Engineer: The target is a MarR family winged helix-turn-helix transcriptional regulator from Tsukamurella: MPTENPDEVWSLLVHAVIDSRSDWRRAVVERTGLPFSRLRALKRLDRYGSLTLKELAALADMDAPAATVAVNDLQSRGHVERTVSPEDRRAKVVTITDSGRAVIDAMASVEDPAPPAIRSLPPGELARLAELARALAG

The starting binder is a nanobody: QVQLQESGGGLVQAGGSLRLSCAASGTSFRIGPVGWYRQAPGKERELVAGINSRGITLYADSVKSRFTISRDNAKNTVYLQMNSLKPEDTAVYYCAAILRGGLDYEYWGQGTQVTVSS

In silico complex, binder last:
């Protein structure tokens, strides 16, 4: 057997995880009607409360144009609102609505079971995979 | 387990400088957004500065122009350069990060003490 290339092994792992996550991601999008960028923005607003557009961009890992598009879309759907900041009357903040929180609850209800490839592993191979995964994580 | 390790705290005279580092270990994954927070005794923890994977930065008004946040993605490390330190900056400083692509999991360091004497 040729010696395994670490970069190729890494690529295999990345593809396996992305492919296995496709069903869950699709289910979340179907359940919520929102792409993941919108869900990320909502989760940040739920977590941190009212945020300026710049704060949301930073916390949701977006650039400024992407954050503007996301907030406009969420506002048009009723999931967020813009209000005047109590600390600075010239500043607007974005706040999640009850409708937006319901989206987060819907996302949380989507099951995320291990993919069939993992569930079908013999117990010994599953134990070995767990050892390797812990080594990679820790 | 993902661990964040702050370093660079200490005692410094007013007007001095410190550079804090926040290094992520225990993962091959890149960190996404990182924030530096501080908590003075009897006060709530407050965001001081943040930087995301796209380079978008933000700063609390109280530290703007004096503090600079930066990141080295190859080292999974974020830095906070603190200049012109004031006694009001005395606090325990914590970093917090989300792994890139993550929705929910926020990781916190144990904190590093910064003390600014008059």
């Amino acid at each position: 057997m040729p010696t395994e290339n670490p970069d190729e092994v890494w690529s295999l792992l990345v593809h396996a995880v992305i492919d296995s996550r496709s069903d869950w991601r699709r289910a979340v999008v179907e359940r919520t009607g929102l792409p993941f960028s919108r869900l990320r923005a909502l989760k940040r607003l739920d977590r941190y409360g009212s945020l300026t557009l710049k704060e949301l961009a930073a916390l949701a890992d977006m650039d400024a144009p992407a954050a503007t598009v996301a907030v406009n879309d969420l506002q048009s759907r009723g999931h967020v609102e813009r209000t005047v900041s109590p600390e600075d009357r010239r500043a607007k903040v974005v706040t999640i609505t009850d409708s937006g929180r319901a989206v987060i609850d819907a996302m949380a209800s989507v099951e995320d079971p291990a993919p069939p490839a993992i569930r079908s592993l013999p117990p010994g191979e599953l134990a070995r995979l767990a050892e390797l995964a812990r080594a990679l994580a820790g | 387990q993902v661990q964040l390790q702050e370093s660079g705290g200490g005692l410094v005279q007013a007007g001095g400088s410190l550079r804090l580092s926040c290094a992520a270990s225990g993962t091959s994954f890149r960190i996404g957004p990182v924030g530096w927070y501080r908590q003075a005794p009897g006060k709530e923890r407050e965001l001081v500065a943040g930087i995301n994977s796209r380079g978008i930065t933000l700063y609390a008004d109280s530290v703007k122009s004096r503090f600079t946040i930066s990141r080295d993605n190859a080292k999974n490390t974020v830095y906070l350069q603190m200049n012109s330190l004031k006694p009001e900056d005395t606090a325990v400083y914590y970093c917090a990060a989300i792994l890139r692509g993550g929705l929910d999991y926020e990781y916190w360091g144990q904190g590093t003490q910064v003390t600014v004497s008059s």

How does it sit?

Analyst: Its CDR2 loop lies against target residues Glu55 to Asp63, a helix end and the following loop. CDR3 meets a helical face bearing Phe36, Arg40, Lys43 and Arg47. Numbering is sequential along each chain, with no antibody scheme. All structures and binding effects here are predicted rather than measured.

Engineer: The first trial is G101F/E106M. What happens?

Analyst: Binder Gly101 grazes target Arg40, while Glu106 makes a salt bridge to target Arg47 and a hydrogen bond to Tyr48. The variant ranks worse, with no reliable pose. Losing the charge pair may contribute.

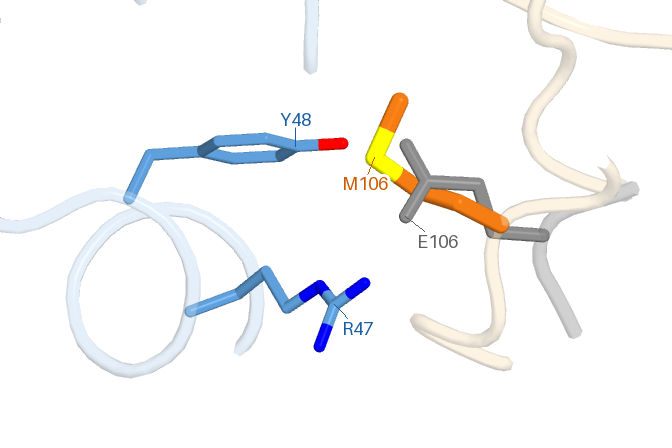
E106M overlaid on the earlier pose near Arg47 and Tyr48, with the old side chain gray, the new orange and target residues blue. Dashes in these pictures mark polar contacts in a single prediction; the text follows the consensus of the predictions, so the two can differ.

Engineer: And G26E/S53Y?

Analyst: Binder Gly26 brushes the target's C-terminus, and Ser53 hydrogen-bonds to target Asp61 through backbone and side chain. Predicted binding is reduced. The pose is uncertain, though tyrosine may be unable to reproduce serine's short-range bond.

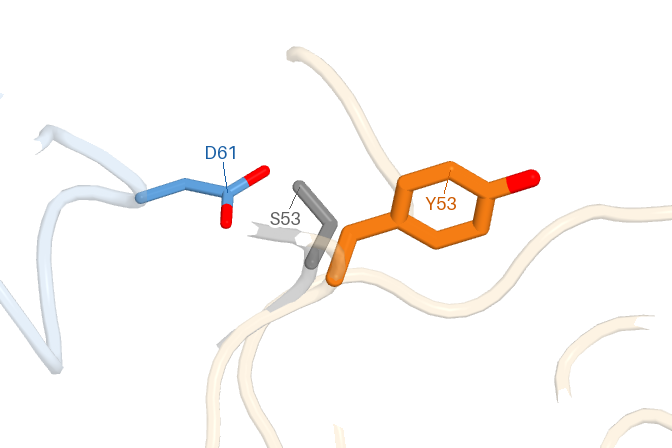
S53Y overlaid on the earlier pose near target Asp61.

Engineer: What about S53R alone?

Analyst: It replaces the same partner of target Asp61, and it ranks lower. Arginine could in principle pair with aspartate, but there is no dependable pose to explain the result.

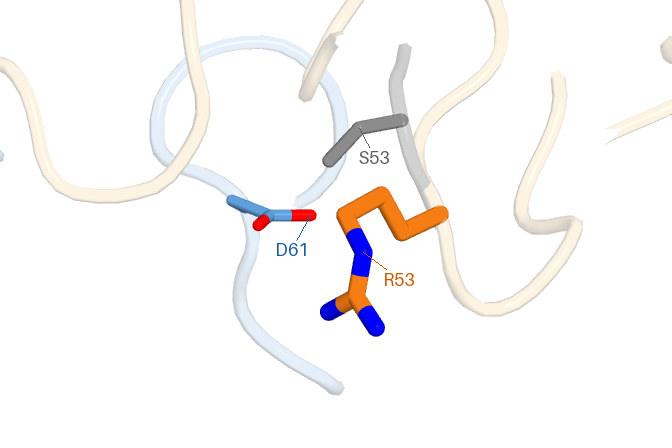
S53R beside target Asp61.

Engineer: What does R54F do?

Analyst: Binder Arg54 forms a salt bridge with target Asp63. The edit is expected to enhance affinity and gives us the current lead. Phe54 rests against target Asp61, Met62 and Asp63, and binder Ile56 gains contact with target Lys54. Covering this loop with a ring appears more useful than the charge pair.

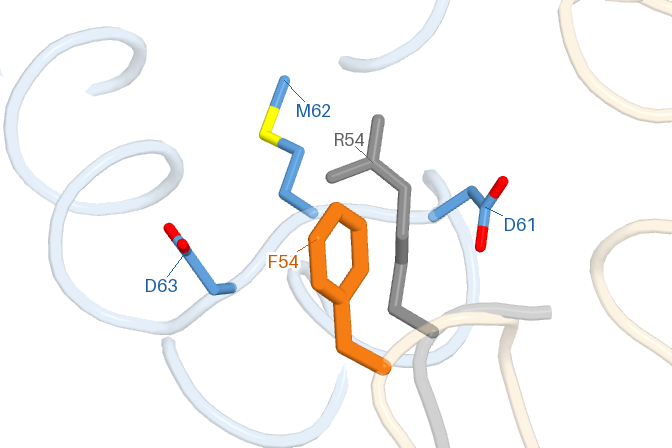
R54F with target Asp61, Met62 and Asp63.

Engineer: From there, F54Y/I98V?

Analyst: Binder Phe54 covers that loop, and Ile98 just reaches target Arg44. Predicted binding is essentially unchanged, so the current lead stays. Tyr54 keeps the loop contacts, suggesting room for a hydroxyl. Val98 has no stable contact, and binder Leu103 loses target Arg40.

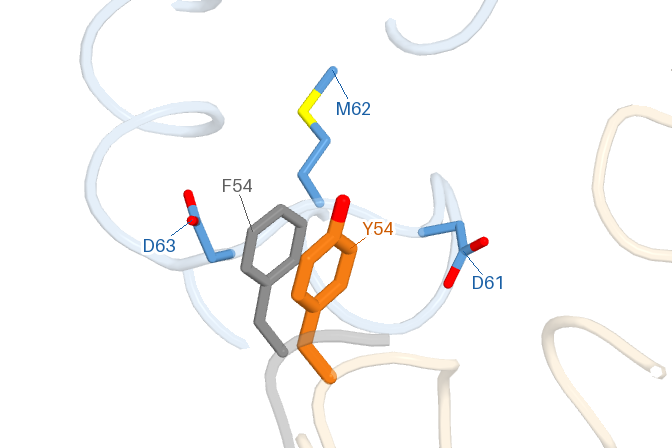
F54Y with target Asp61, Met62 and Asp63.

Engineer: How does N52R/G102S fare?

Analyst: Binder Asn52 hydrogen-bonds to the target backbone at Ala57 and Met62, while Gly102 skims target Arg40. This ranks far worse and cannot be placed confidently. Arginine probably fits poorly where a short amide bridges two backbone sites, although G102S may contribute.

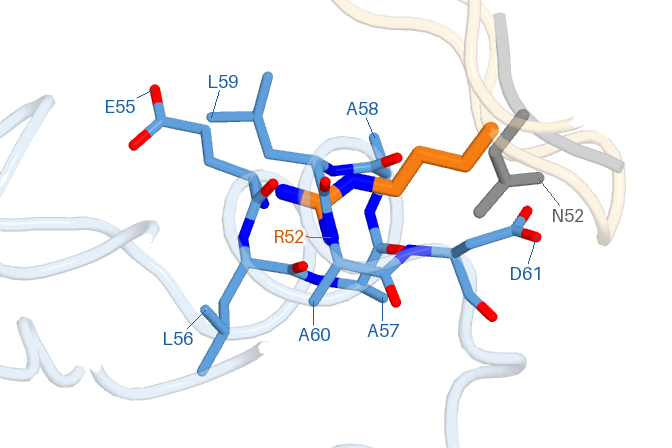
N52R overlaid on the earlier pose near target Glu55 through Asp61.

Engineer: And F54E/I56S?

Analyst: Binder Phe54 lies on the acidic loop, and Ile56 touches target Lys54, Ala58 and Asp63. The variant is predicted to bind much more weakly, with no settled pose. Glutamate may repel the target's aspartates, while serine offers less packing surface.

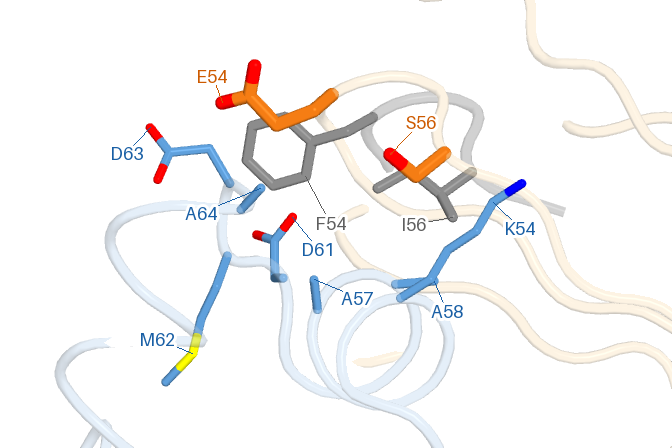
F54E/I56S near target Lys54, Ala58, Asp61 and Asp63.

Engineer: What comes of N52H/L103I?

Analyst: Binder Asn52 holds the target backbone. Leu103 nestles among target Phe36, Arg40, Lys43 and Met107, its backbone bonding to Arg44. The pair ranks far lower, leaving the pose unresolved. Histidine changes the hydrogen-bond geometry and isoleucine branches nearer the backbone, so either could spoil the fit.

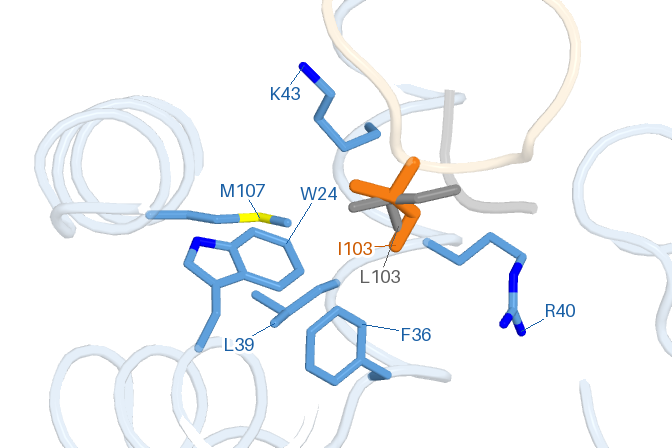
L103I near target Phe36, Arg40, Lys43 and Met107.

Engineer: And L58Q/L103V?

Analyst: Binder Leu58 touches target Glu55 and Ala58, and Leu103 fills the pocket just described. The edits are expected to reduce affinity. The pose shifts, with Gln58 against target Ala58 and Leu59 and Val103 lacking a steady partner. The salt bridges from binder Asp104 to target Lys43 and binder Glu106 to target Arg47 disappear. Valine may be too short to anchor CDR3.

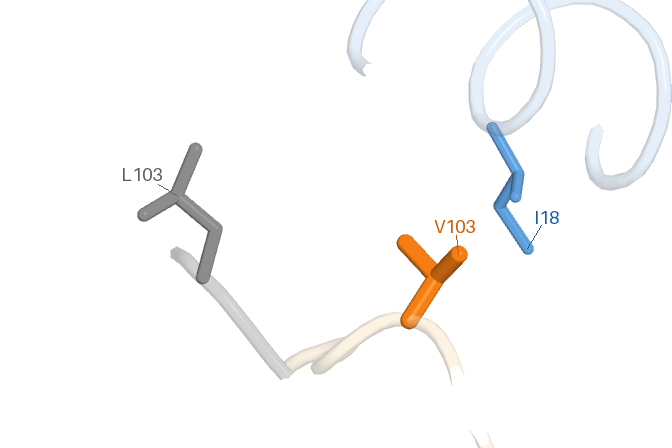
L103V near target Ile18, with the old binder overlaid on the new pose.

Engineer: What about F54H/I56F?

Analyst: Binder Phe54 and Ile56 both lean on target Asp63 and nearby residues. Predicted binding is reduced, and no trustworthy pose emerges. Histidine's polarity or phenylalanine's bulk could be responsible.

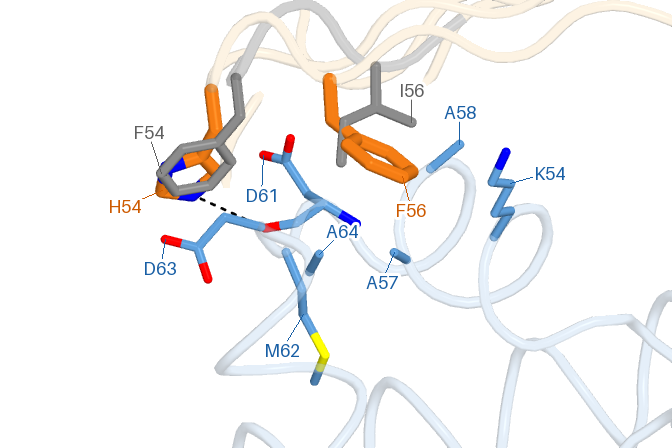
F54H/I56F near target Lys54, Ala58, Asp61 and Asp63.

Engineer: How about P33F/S53R?

Analyst: Binder Pro33 touches target Asp61, and Ser53 hydrogen-bonds to it. The pair ranks higher and joins R54F in the current lead. Phe33 lies against target Ala58 and Leu59, while Arg53 keeps the backbone bond and adds a salt bridge to Asp61. Since S53R alone ranks lower in the starting design, arginine may need Phe33 or Phe54 nearby, or Phe33 may outweigh its cost.

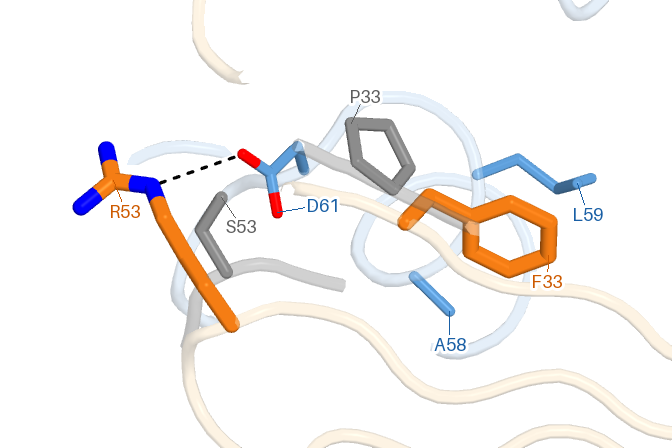
P33F/S53R with target Ala58, Leu59 and Asp61.

Engineer: What does I56S do by itself?

Analyst: Binder Ile56 spans target Lys54, Ala58 and Asp63. Predicted binding is greatly reduced. Ser56 retains only Ala58. Binder Gly102 gains a backbone bond to target Arg44, and Leu103 trades target Lys43 for Trp24. This single edit suggests that nonpolar bulk at binder position 56 matters.

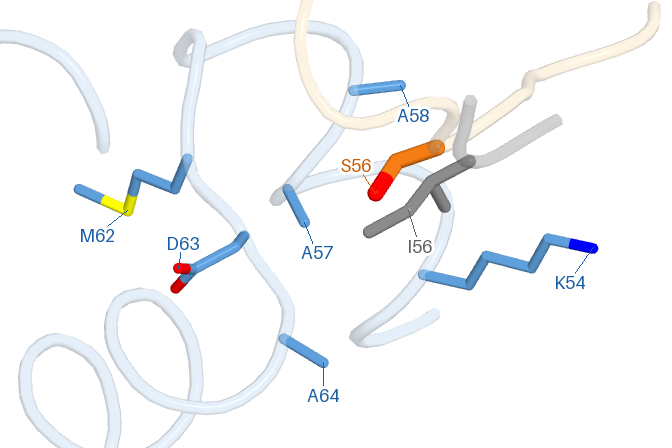
I56S near target Lys54, Ala58 and Asp63.

Engineer: And L58Y/L103M?

Analyst: Binder Leu58 now touches target Glu55, Ala58 and Leu59, and Leu103's pocket includes target Leu39. The variant is predicted to bind more tightly and becomes the current lead. Tyr58 contacts Glu55 and Leu59, and Met103 keeps the pocket contacts. Binder Gly101 and Gly102 gain backbone bonds to target Arg40, though Glu106 loses its bridge to target Arg47. Flexible methionine may let CDR3 settle better, but neither edit is isolated.

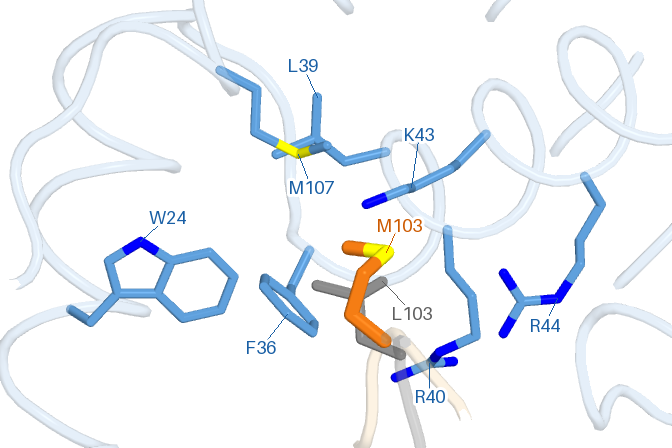
L103M among target Phe36, Leu39, Arg40, Lys43 and Met107.

Engineer: What happens with G32R/G102Q?

Analyst: Binder Gly32 lightly touches target Asp61, and Gly102 bonds to target Arg40. This ranks worse. Arg32 pairs with target Asp61 but approaches the positive Arg40, and Gln102 meets target Arg25. The backbone bonds from binder Gly101 to Arg40 and Met103 to target Arg44 vanish, and the binder's own Asp61 nears target Glu55. Repulsion and lost bonds may outweigh the gains, which include a bridge from binder Asp104 to Arg44.

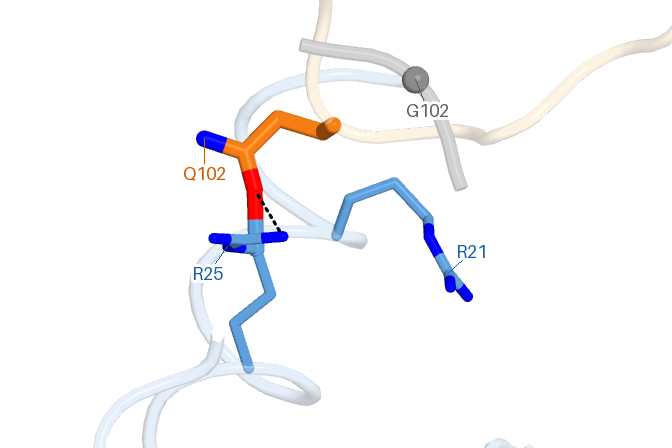
G102Q near target Arg21 and Arg25, with the old binder overlaid on the new pose.

Engineer: And Y105W?

Analyst: Binder Tyr105 only grazes target Arg47 and Tyr48. The variant ranks about the same and is not kept. Tryptophan stays equally peripheral, which probably explains the lack of effect.

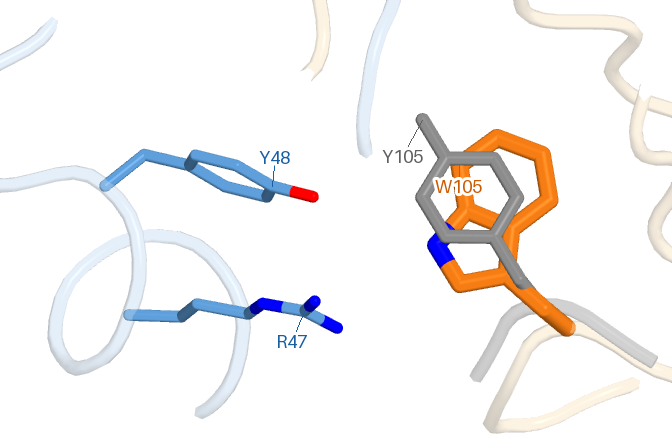
Y105W near target Arg47 and Tyr48.

Engineer: How does G32Q/F33N compare?

Analyst: Binder Gly32 brushes target Asp61, while Phe33 presses on target Ala58 and Leu59. The edits are expected to reduce affinity sharply. Both new residues make only glancing contact. Binder Gly101 loses its bond to target Arg40, although Asp104 gains a bridge to target Arg44. Losing the ring's packing is a likely cause.

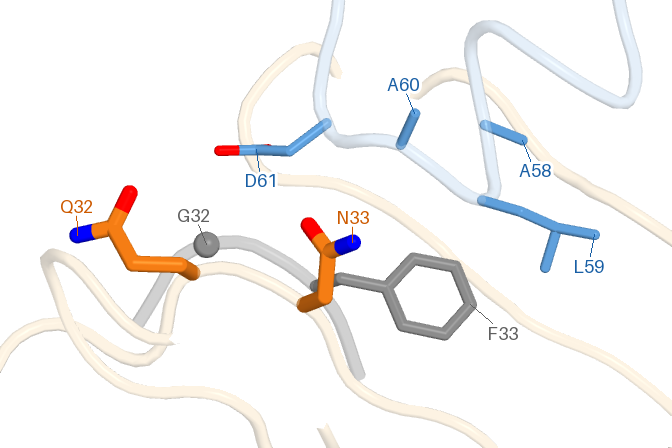
G32Q/F33N near target Ala58 through Asp61.

Engineer: What about I56F/G101I?

Analyst: Binder Ile56 contacts target Lys54, Ala57, Ala58 and Asp63, and Gly101's backbone bonds to target Arg25 and Arg40. The variant ranks lower. In a shifted pose, Phe56 swaps target Lys54 for Ala64, and Ile101 has no lasting contact. Target Arg40 loses binder Gly102 and pairs with Asp104, but sits close to binder Arg100. Binder Met103 also leaves target Phe36. Added bulk at either site may displace the loops.

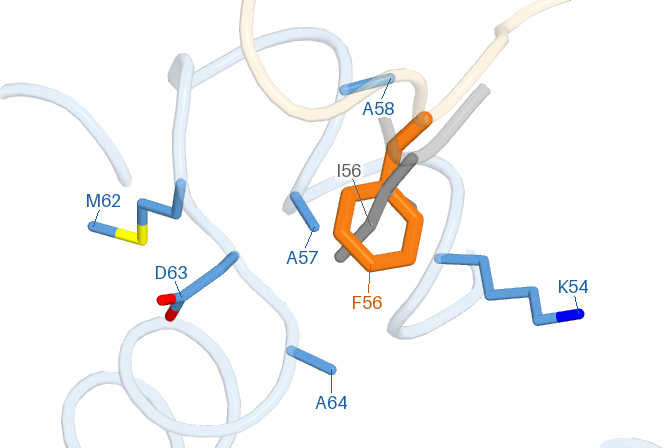
I56F near target Lys54, Ala57, Ala58, Asp63 and Ala64.

Engineer: Which design is best overall?

Analyst: The one carrying P33F/S53R/R54F/L58Y/L103M ranks far better than the start, with moderate confidence in its predicted interface. Its sequence is: QVQLQESGGGLVQAGGSLRLSCAASGTSFRIGFVGWYRQAPGKERELVAGINRFGITYYADSVKSRFTISRDNAKNTVYLQMNSLKPEDTAVYYCAAILRGGMDYEYWGQGTQVTVSS

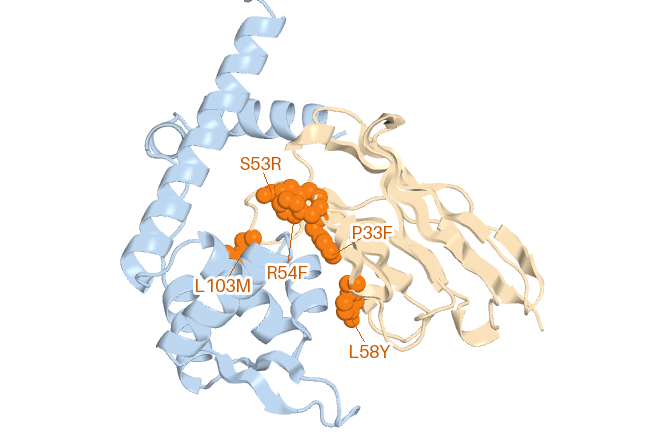
The final complex, with the target pale blue, the binder pale orange and the changed side chains as orange spheres.

Engineer: So what does this target want from a binder?

Analyst: The predictions favor covering two patches. Along target Lys54 to Asp63, they favor aromatic rings at binder positions 33 and 54, a branched nonpolar Ile56, and the short amide of Asn52 against the target backbone. Binder Arg53 and Tyr58 fit there too, though each enters with another edit. At the helical face, they favor methionine or leucine at binder 103, glycines at 101 and 102 offering backbone to target Arg40, and an acidic Asp104 facing target Lys43.

They argue most directly against serine at binder 56. Paired edits also caution against larger residues at 52, 56, 101 or 102, a small polar residue at 33, an acid at 54, and valine or isoleucine at 103. Although this surface is rich in charges, close packing and backbone hydrogen bonds appear to be better guides to predicted binding than salt bridges alone.